Interviewer: The target is the HEPN domain-containing protein from Acidianus: MMLIRTSAEIYLEEADEFLNKGDLVDACEKYYKAARESIILLAYKYNIHGDNIEDIVTKLAEILGDNIISYWAGASLLYTARKELDAELIKMYRQDVVELVNLANEKFNS

The starting nanobody, numbered sequentially like the target, is: QVQLQESGGGLVQPGGSLRLSCAASGSISGISFNGWYRQVPGKERELVATISINGGTNFADSARGRFTISRGNAKNTVYLQMNNLKPEDTAVYYCWSFLAGGISSFTWGQGTQVTVSS

In silico complex, binder last:
Amino acid sequence: MMLIRTSAEIYLEEADEFLNKGDLVDACEKYYKAARESIILLAYKYNIHGDNIEDIVTKLAEILGDNIISYWAGASLLYTARKELDAELIKMYRQDVVELVNLANEKFNS
Amino acid sequence: QVQLQESGGGLVQPGGSLRLSCAASGSISGISFNGWYRQVPGKERELVATISINGGTNFADSARGRFTISRGNAKNTVYLQMNNLKPEDTAVYYCWSFLAGGISSFTWGQGTQVTVSS
Repeated sequence: MMLIRTSAEIYLEEADEFLNKGDLVDACEKYYKAARESIILLAYKYNIHGDNIEDIVTKLAEILGDNIISYWAGASLLYTARKELDAELIKMYRQDVVELVNLANEKFNS
Repeated sequence: QVQLQESGGGLVQPGGSLRLSCAASGSISGISFNGWYRQVPGKERELVATISINGGTNFADSARGRFTISRGNAKNTVYLQMNNLKPEDTAVYYCWSFLAGGISSFTWGQGTQVTVSS
């Protein structure tokens, strides 16, 4: 069976490359892009519409569980504070982005 | 607009304990992440601990096993319990808060000095 790589997975890989090179601001921006793309893919899968991404996340949480809210909040932290973070904090909140990317990939290929 | 005020710093002997508090005021409704960084003068700030919106905690290697991080019931106060303090823990400790929402914000406190005298 051939699995289709999502755009979110590609952004996650690019973010990791930036993190490994020590380009922390660029890494955070790409982690956010991966998370945002994941939400868009999920919204498309579940035919969810909203005025903004936070509205979409709230609606997705009703279907997929409240953890999606916390994962999105972690991605938002990375973006908002991208000039303030060290690599260690970025790695800790990267896991929230990974959870979103994996969820989107799982649902997109199902 | 969240404002953060640290307290509880001071002078302590090696092996001692301190409990730092971080009080949040202003627009604090919403989903928040919290944590602590510290800074030795002339060095970059380094992570100490973070607590997620669901209560999960994480720690820098230098703090793991000695420090704990927690929130008060109203989620407007964050605590850092520091045990078995060492001279290398001497630093200014800053709390931070991330408030998620339509307009997300990341805020630092003004810092509290911790000095572990040899």

Designer: All structures and binding effects here are computed predictions, not experimental findings.

Interviewer: What do F33L and A100S do to the nanobody?

Designer: Predicted binding is far weaker. Its Phe33, in CDR1, lies against the target's Ala73, Gly74, Leu77 and Tyr93, and Ala100, in CDR3, touches Ala73. The variant has no reliable pose, and neither change can be blamed alone.

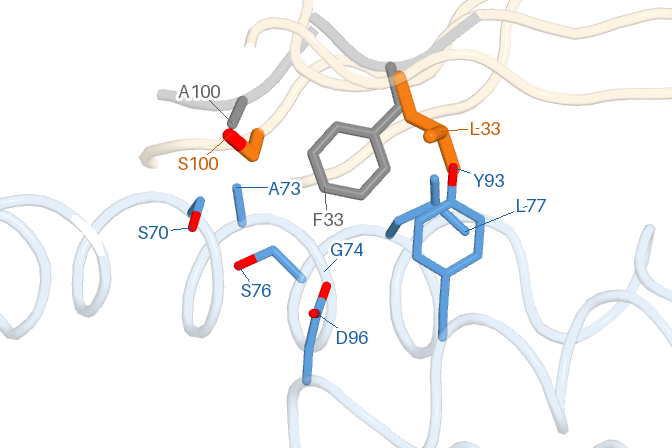
F33L and A100S on the parent's pose near Ala73 and Leu77, with old side chains gray, new ones orange and target residues blue. Throughout, dashed lines are the polar contacts of just the one model drawn; the discussion ignores those that don't recur across predictions.

Interviewer: And F33W alone?

Designer: It ranks far lower, with no trustworthy pose. Tryptophan is still aromatic, but may be too large for the patch over the target's Ala73 and Gly74.

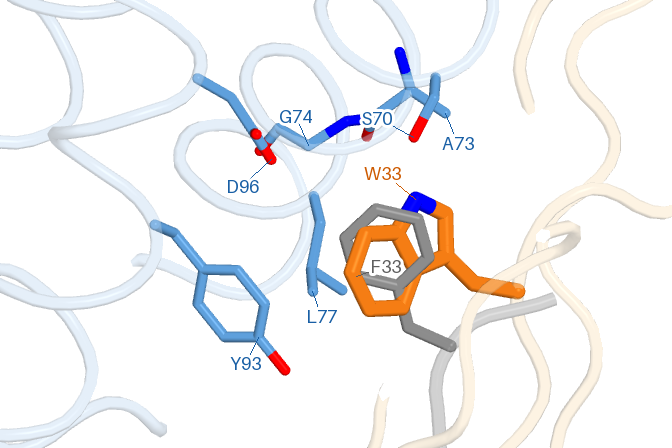
F33W beside target Ala73, Gly74, Leu77 and Tyr93.

Interviewer: What about F33Q with G101N?

Designer: The modelled interaction gets weaker, and the pose is uncertain. Glutamine puts a polar amide where Phe33 covers a largely nonpolar surface, though replacing Gly101, which grazes the target's Glu54, could also matter.

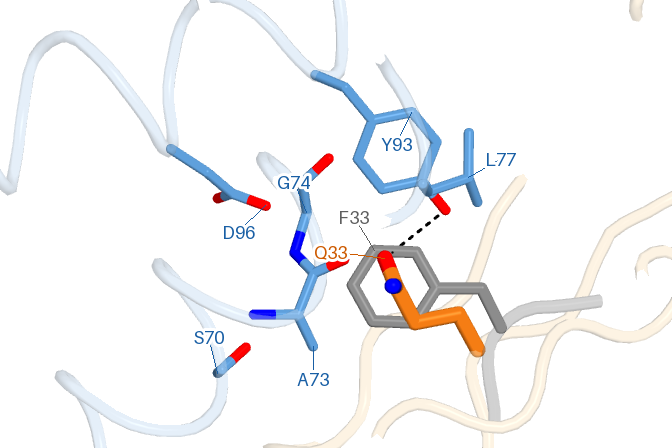
F33Q beside target Ala73, Leu77 and Tyr93.

Interviewer: How do I53N and G102R fare?

Designer: They score far above the parent, and this variant replaces it. In CDR2, Asn53 gives up isoleucine's contact with the target's Ser70. In CDR3, Arg102 brushes the target's Asn52 and Glu54, where glycine had no steady contact, and the binder's Ile31 gains Ala73. Attraction to Glu54 may help, but such light contacts hardly explain the gain.

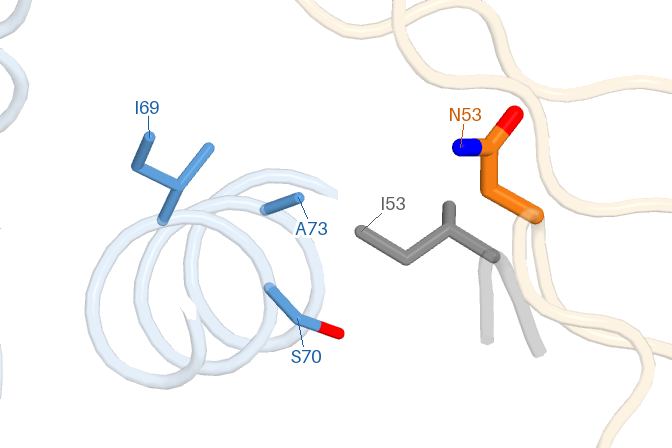
I53N near target Ile69, Ser70 and Ala73.

Interviewer: What happens with R102H and S104N?

Designer: Predicted binding is about the same, so the parent stays. His102 loses arginine's faint contacts, while Asn104 rests against the target's Thr80, which serine only skims. The effects may be small or may cancel.

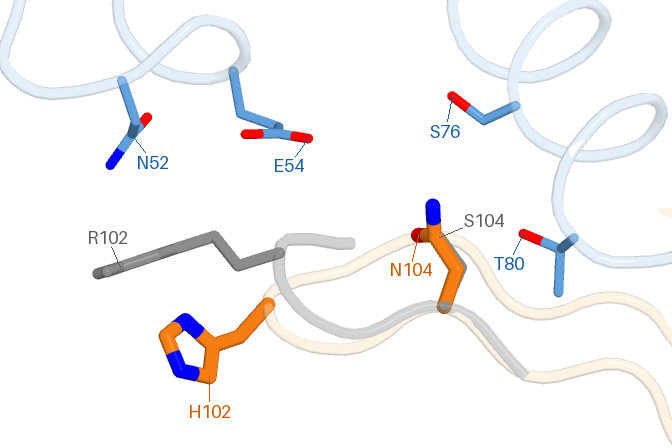
S104N and R102H with target Asn52, Glu54, Ser76 and Thr80.

Interviewer: And I31W with R102T?

Designer: The predicted effect is strongly negative. In CDR1, Trp31 keeps the target's Ile69 but trades Ala73 for Val57. Thr102 makes no steady contact, and the binder's Thr50 loses its hydrogen bond to Tyr93. The bulky ring may shift the binder, though the changes aren't separated.

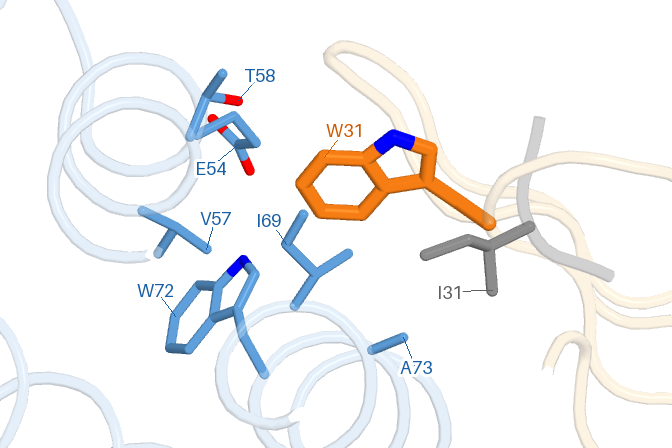
I31W near target Val57, Ile69 and Ala73.

Interviewer: What about W96Y and S104T in CDR3?

Designer: That variant ranks far lower and has no dependable pose. The parent's Trp96 lies against the target's Leu77 and Leu89, which a smaller, more polar tyrosine may cover poorly. Ser104 has little contact to lose, but Thr104 could contribute.

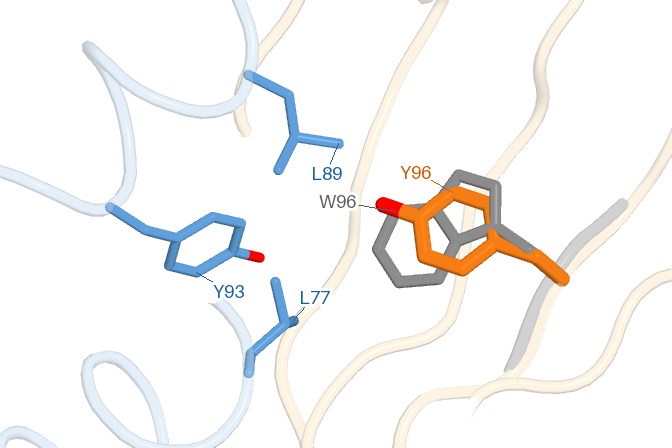
W96Y on the parent's pose, with target Leu77, Leu89 and Tyr93.

Interviewer: Suppose CDR3 takes F98W and G101W.

Designer: The modelled interaction gets much weaker, leaving the pose unresolved. Phe98 sits on the target's Ser76, Leu77 and Thr80, and Gly101 just reaches Glu54. Either large ring might crowd the loop.

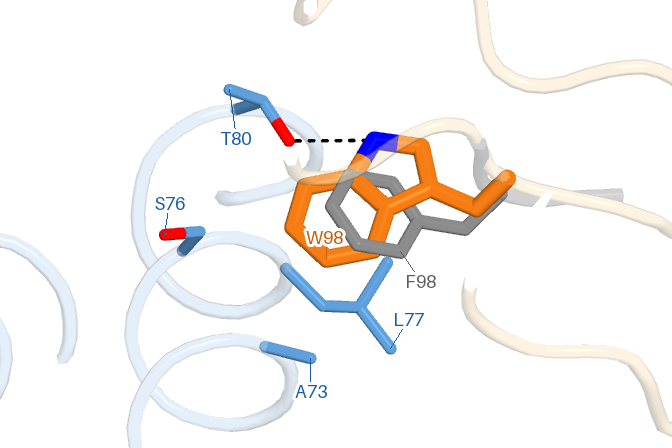
F98W beside target Ser76, Leu77 and Thr80.

Interviewer: How about S52N with A100L?

Designer: Predicted binding is stronger, and both carry forward. The binder's Asn52, in CDR2, hydrogen-bonds to the target's Tyr93, where serine had no steady partner. Leu100 keeps Ala73 and adds Trp72. Elsewhere, Phe98 gains Ala73 and Phe106 gains Leu77, while Thr50 loses Tyr93 and Ile31 loses Ala73. The longer reach of either new side chain could be responsible.

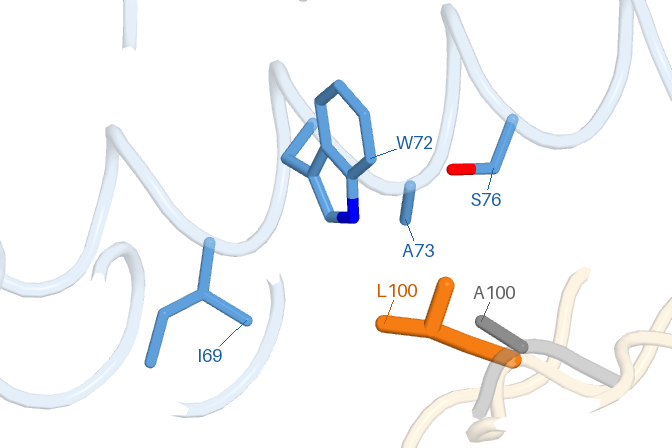
A100L near target Trp72 and Ala73.

Interviewer: What do F98Y and F106D give?

Designer: A variant far below the parent, with no reliable pose. Phe106, in CDR3, covers the target's Leu77, Ala81 and Leu85, so aspartate would put charge on a nonpolar patch. Tyr98 also adds a hydroxyl to a closely packed ring, and either may hurt.

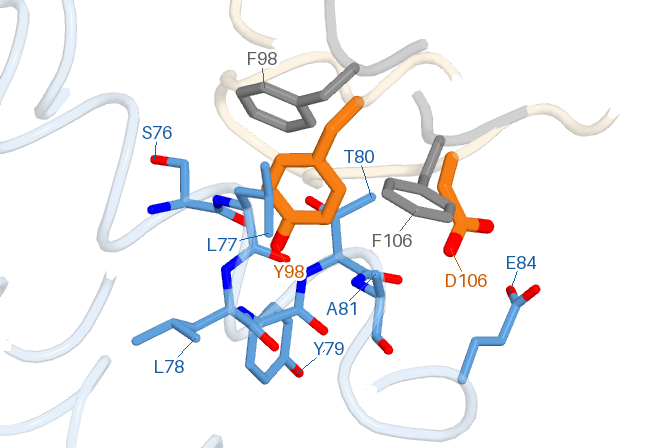
F98Y and F106D on the parent's pose, near target Leu77, Thr80 and Ala81.

Interviewer: And W96I by itself?

Designer: It ranks much lower, without a convincing pose. Isoleucine is hydrophobic too, so the contact with the target's Leu77 and Leu89 probably depends on tryptophan's broad ring.

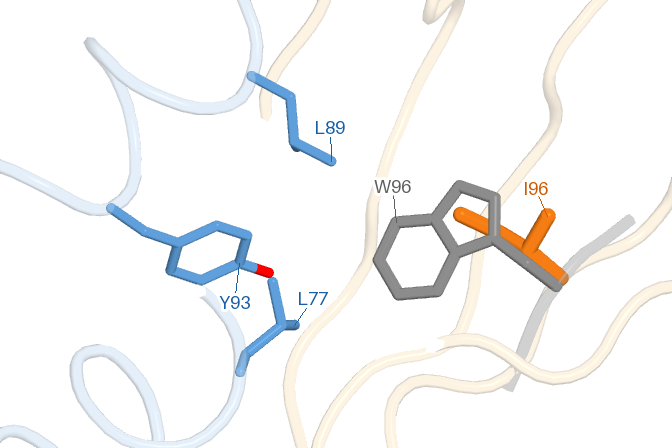
W96I on the parent's pose, with target Leu77 and Leu89.

Interviewer: What does S32Y do in CDR1?

Designer: The predicted effect is positive, making this the new parent. Serine has no steady contact, whereas Tyr32 lies against the target's Ile69, Ser70 and Ala73 and hydrogen-bonds to Ser70. A ring with a polar tip seems to suit this mixed surface. Thr50 regains Tyr93 and Phe106 picks up Glu84, although Ile31 loses Ile69 and Leu100 loses Trp72.

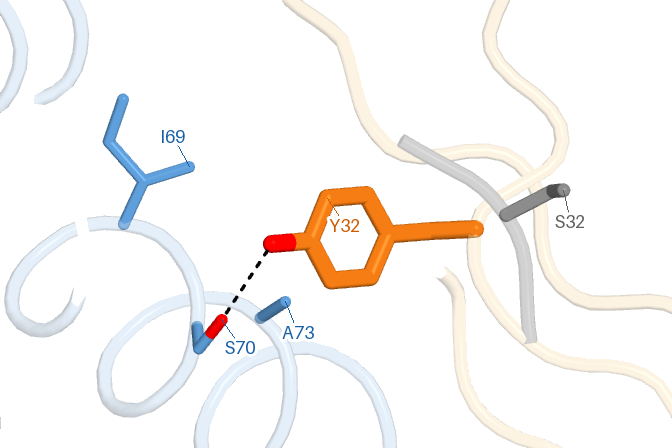
S32Y beside target Ile69, Ser70 and Ala73.

Interviewer: And nearby, N34M?

Designer: It scores level with the parent and isn't kept. Neither side chain steadily touches the target. Tyr32 loses Ile69 and its bond to Ser70, and the binder's Asn52 loses its bond to Tyr93, so those contacts may be individually dispensable.

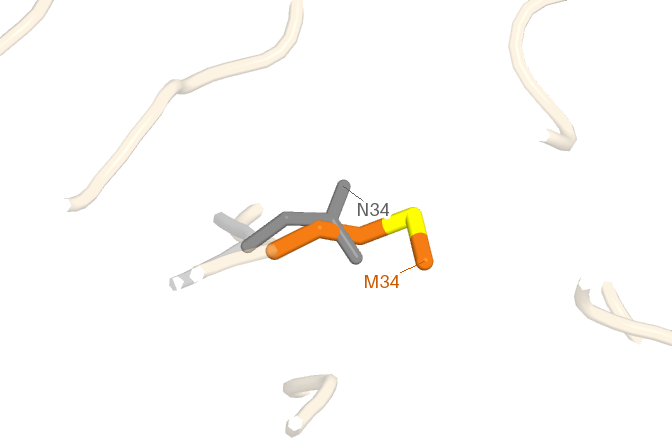
N34M, with no target residue close enough to draw.

Interviewer: What about F98W on its own?

Designer: Predicted binding is much weaker. Trp98 keeps the target's Ser76 and Leu77 and even hydrogen-bonds to Thr80, but the framework's Tyr37 loses its packing and hydrogen bonds with Asp86. The larger ring may nudge the binder out of position.

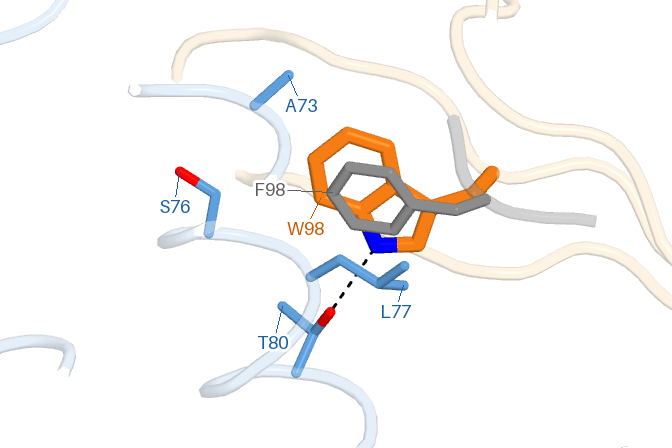
F98W beside target Ser76, Leu77 and Thr80.

Interviewer: And F98L with L100F?

Designer: The modelled interaction gets far weaker, with no settled pose. Leucine removes the flat ring at 98, while phenylalanine adds bulk where Leu100 meets the target's Ala73. Either could spoil the fit.

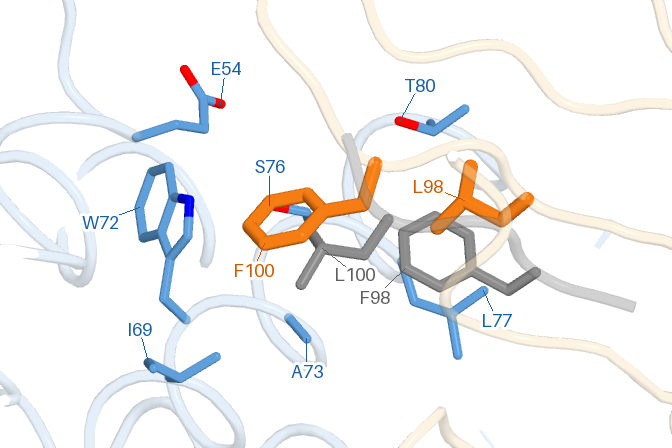
F98L and L100F near target Ala73, Ser76, Leu77 and Thr80.

Interviewer: How does F98P do?

Designer: It ranks far lower, and its placement is unreliable. Proline removes the ring resting on the target's Ser76, Leu77 and Thr80, and its constrained backbone may distort CDR3.

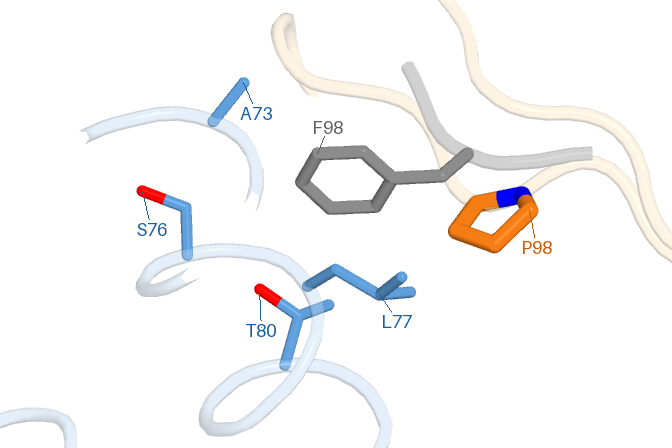
F98P on the parent's pose, with target Ser76, Leu77 and Thr80.

Interviewer: What about R102K?

Designer: The predicted effect is neutral, and arginine stays. Arg102 rests on the target's Asn52, while lysine only brushes Asn52 and Glu54. Both are long and positive, and arginine's particular shape seems unnecessary.

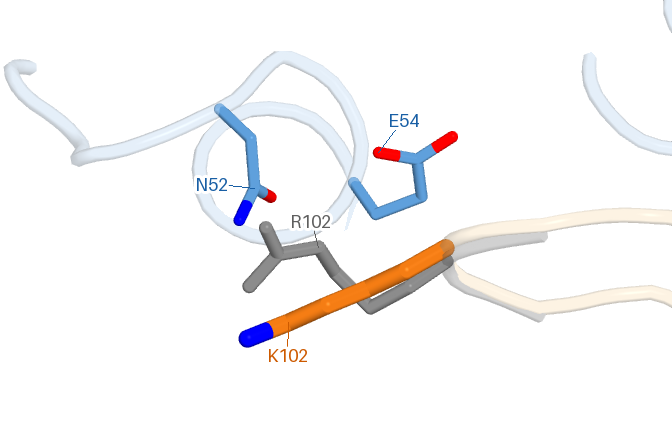
R102K near target Asn52 and Glu54.

Interviewer: And S104A?

Designer: It scores below the parent. Both residues merely skim the target's Thr80, yet Tyr32 loses its bond to Ser70, Thr50 its packing on Tyr93, and Phe106 its contact with Glu84. The hydroxyl may support the loop, but direct contacts don't explain the drop.

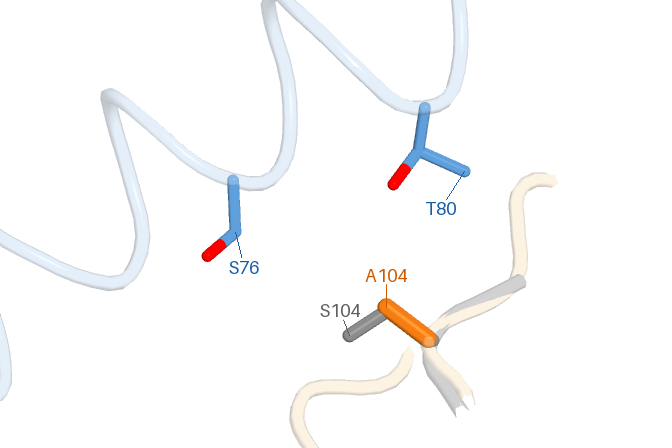
S104A near target Ser76 and Thr80.

Interviewer: What happens with Y32L and F98T?

Designer: Predicted binding is far weaker, and no dependable pose emerges. Leu32 cannot make tyrosine's hydrogen bond to the target's Ser70, and Thr98 offers much less surface to Leu77. Their shares of the loss are unknown.

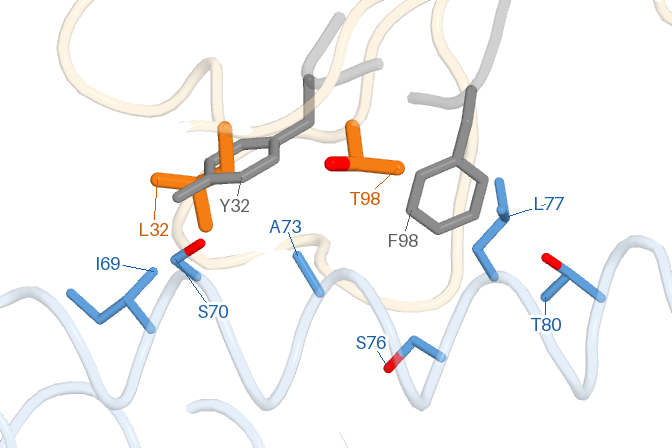
Y32L and F98T near target Ile69, Ser70, Leu77 and Thr80.

Interviewer: Which design comes out best overall?

Designer: The one carrying S32Y, S52N, I53N, A100L and G102R. It ranks far above the start, with a confidently predicted interface: QVQLQESGGGLVQPGGSLRLSCAASGSISGIYFNGWYRQVPGKERELVATINNNGGTNFADSARGRFTISRGNAKNTVYLQMNNLKPEDTAVYYCWSFLLGRISSFTWGQGTQVTVSS

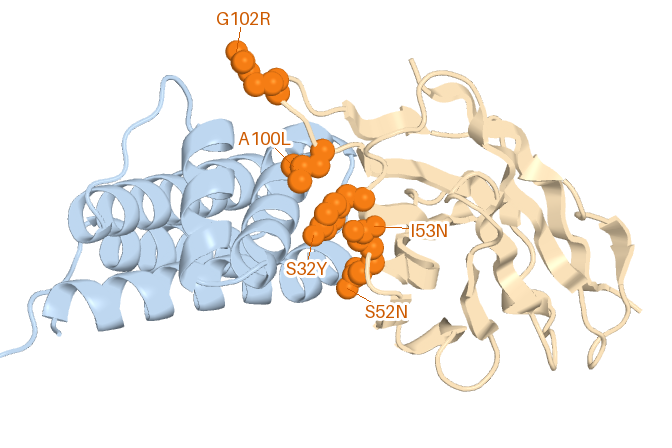
The final complex, with the target pale blue, the binder pale orange and changed side chains as orange spheres.

Interviewer: So what does this target want from a binder?

Designer: The predictions favor an aromatic core on its helices: Phe33 over Ala73, Gly74, Leu77 and Tyr93, Phe98 on Ser76, Leu77 and Thr80, and Trp96 on Leu89. Each has single replacements that rank far lower. Phe106 covers Leu77, Ala81 and Leu85, though it is only changed in a pair.

Around that core, they favor Tyr32 against the target's Ile69 and Ser70. The binder's Asn52 with Leu100, and Asn53 with Arg102, are favored as pairs; lysine does as well at 102, and serine beats alanine at 104. The framework contributes too, with Tyr37 and Leu47 hydrogen-bonding to the target's Asp86 and Trp108 to Glu84, though none is varied.

They disfavor resizing the core rings, even to another aromatic, probably also putting polar groups on the nonpolar patches, and gaining a local hydrogen bond at the cost of contacts elsewhere.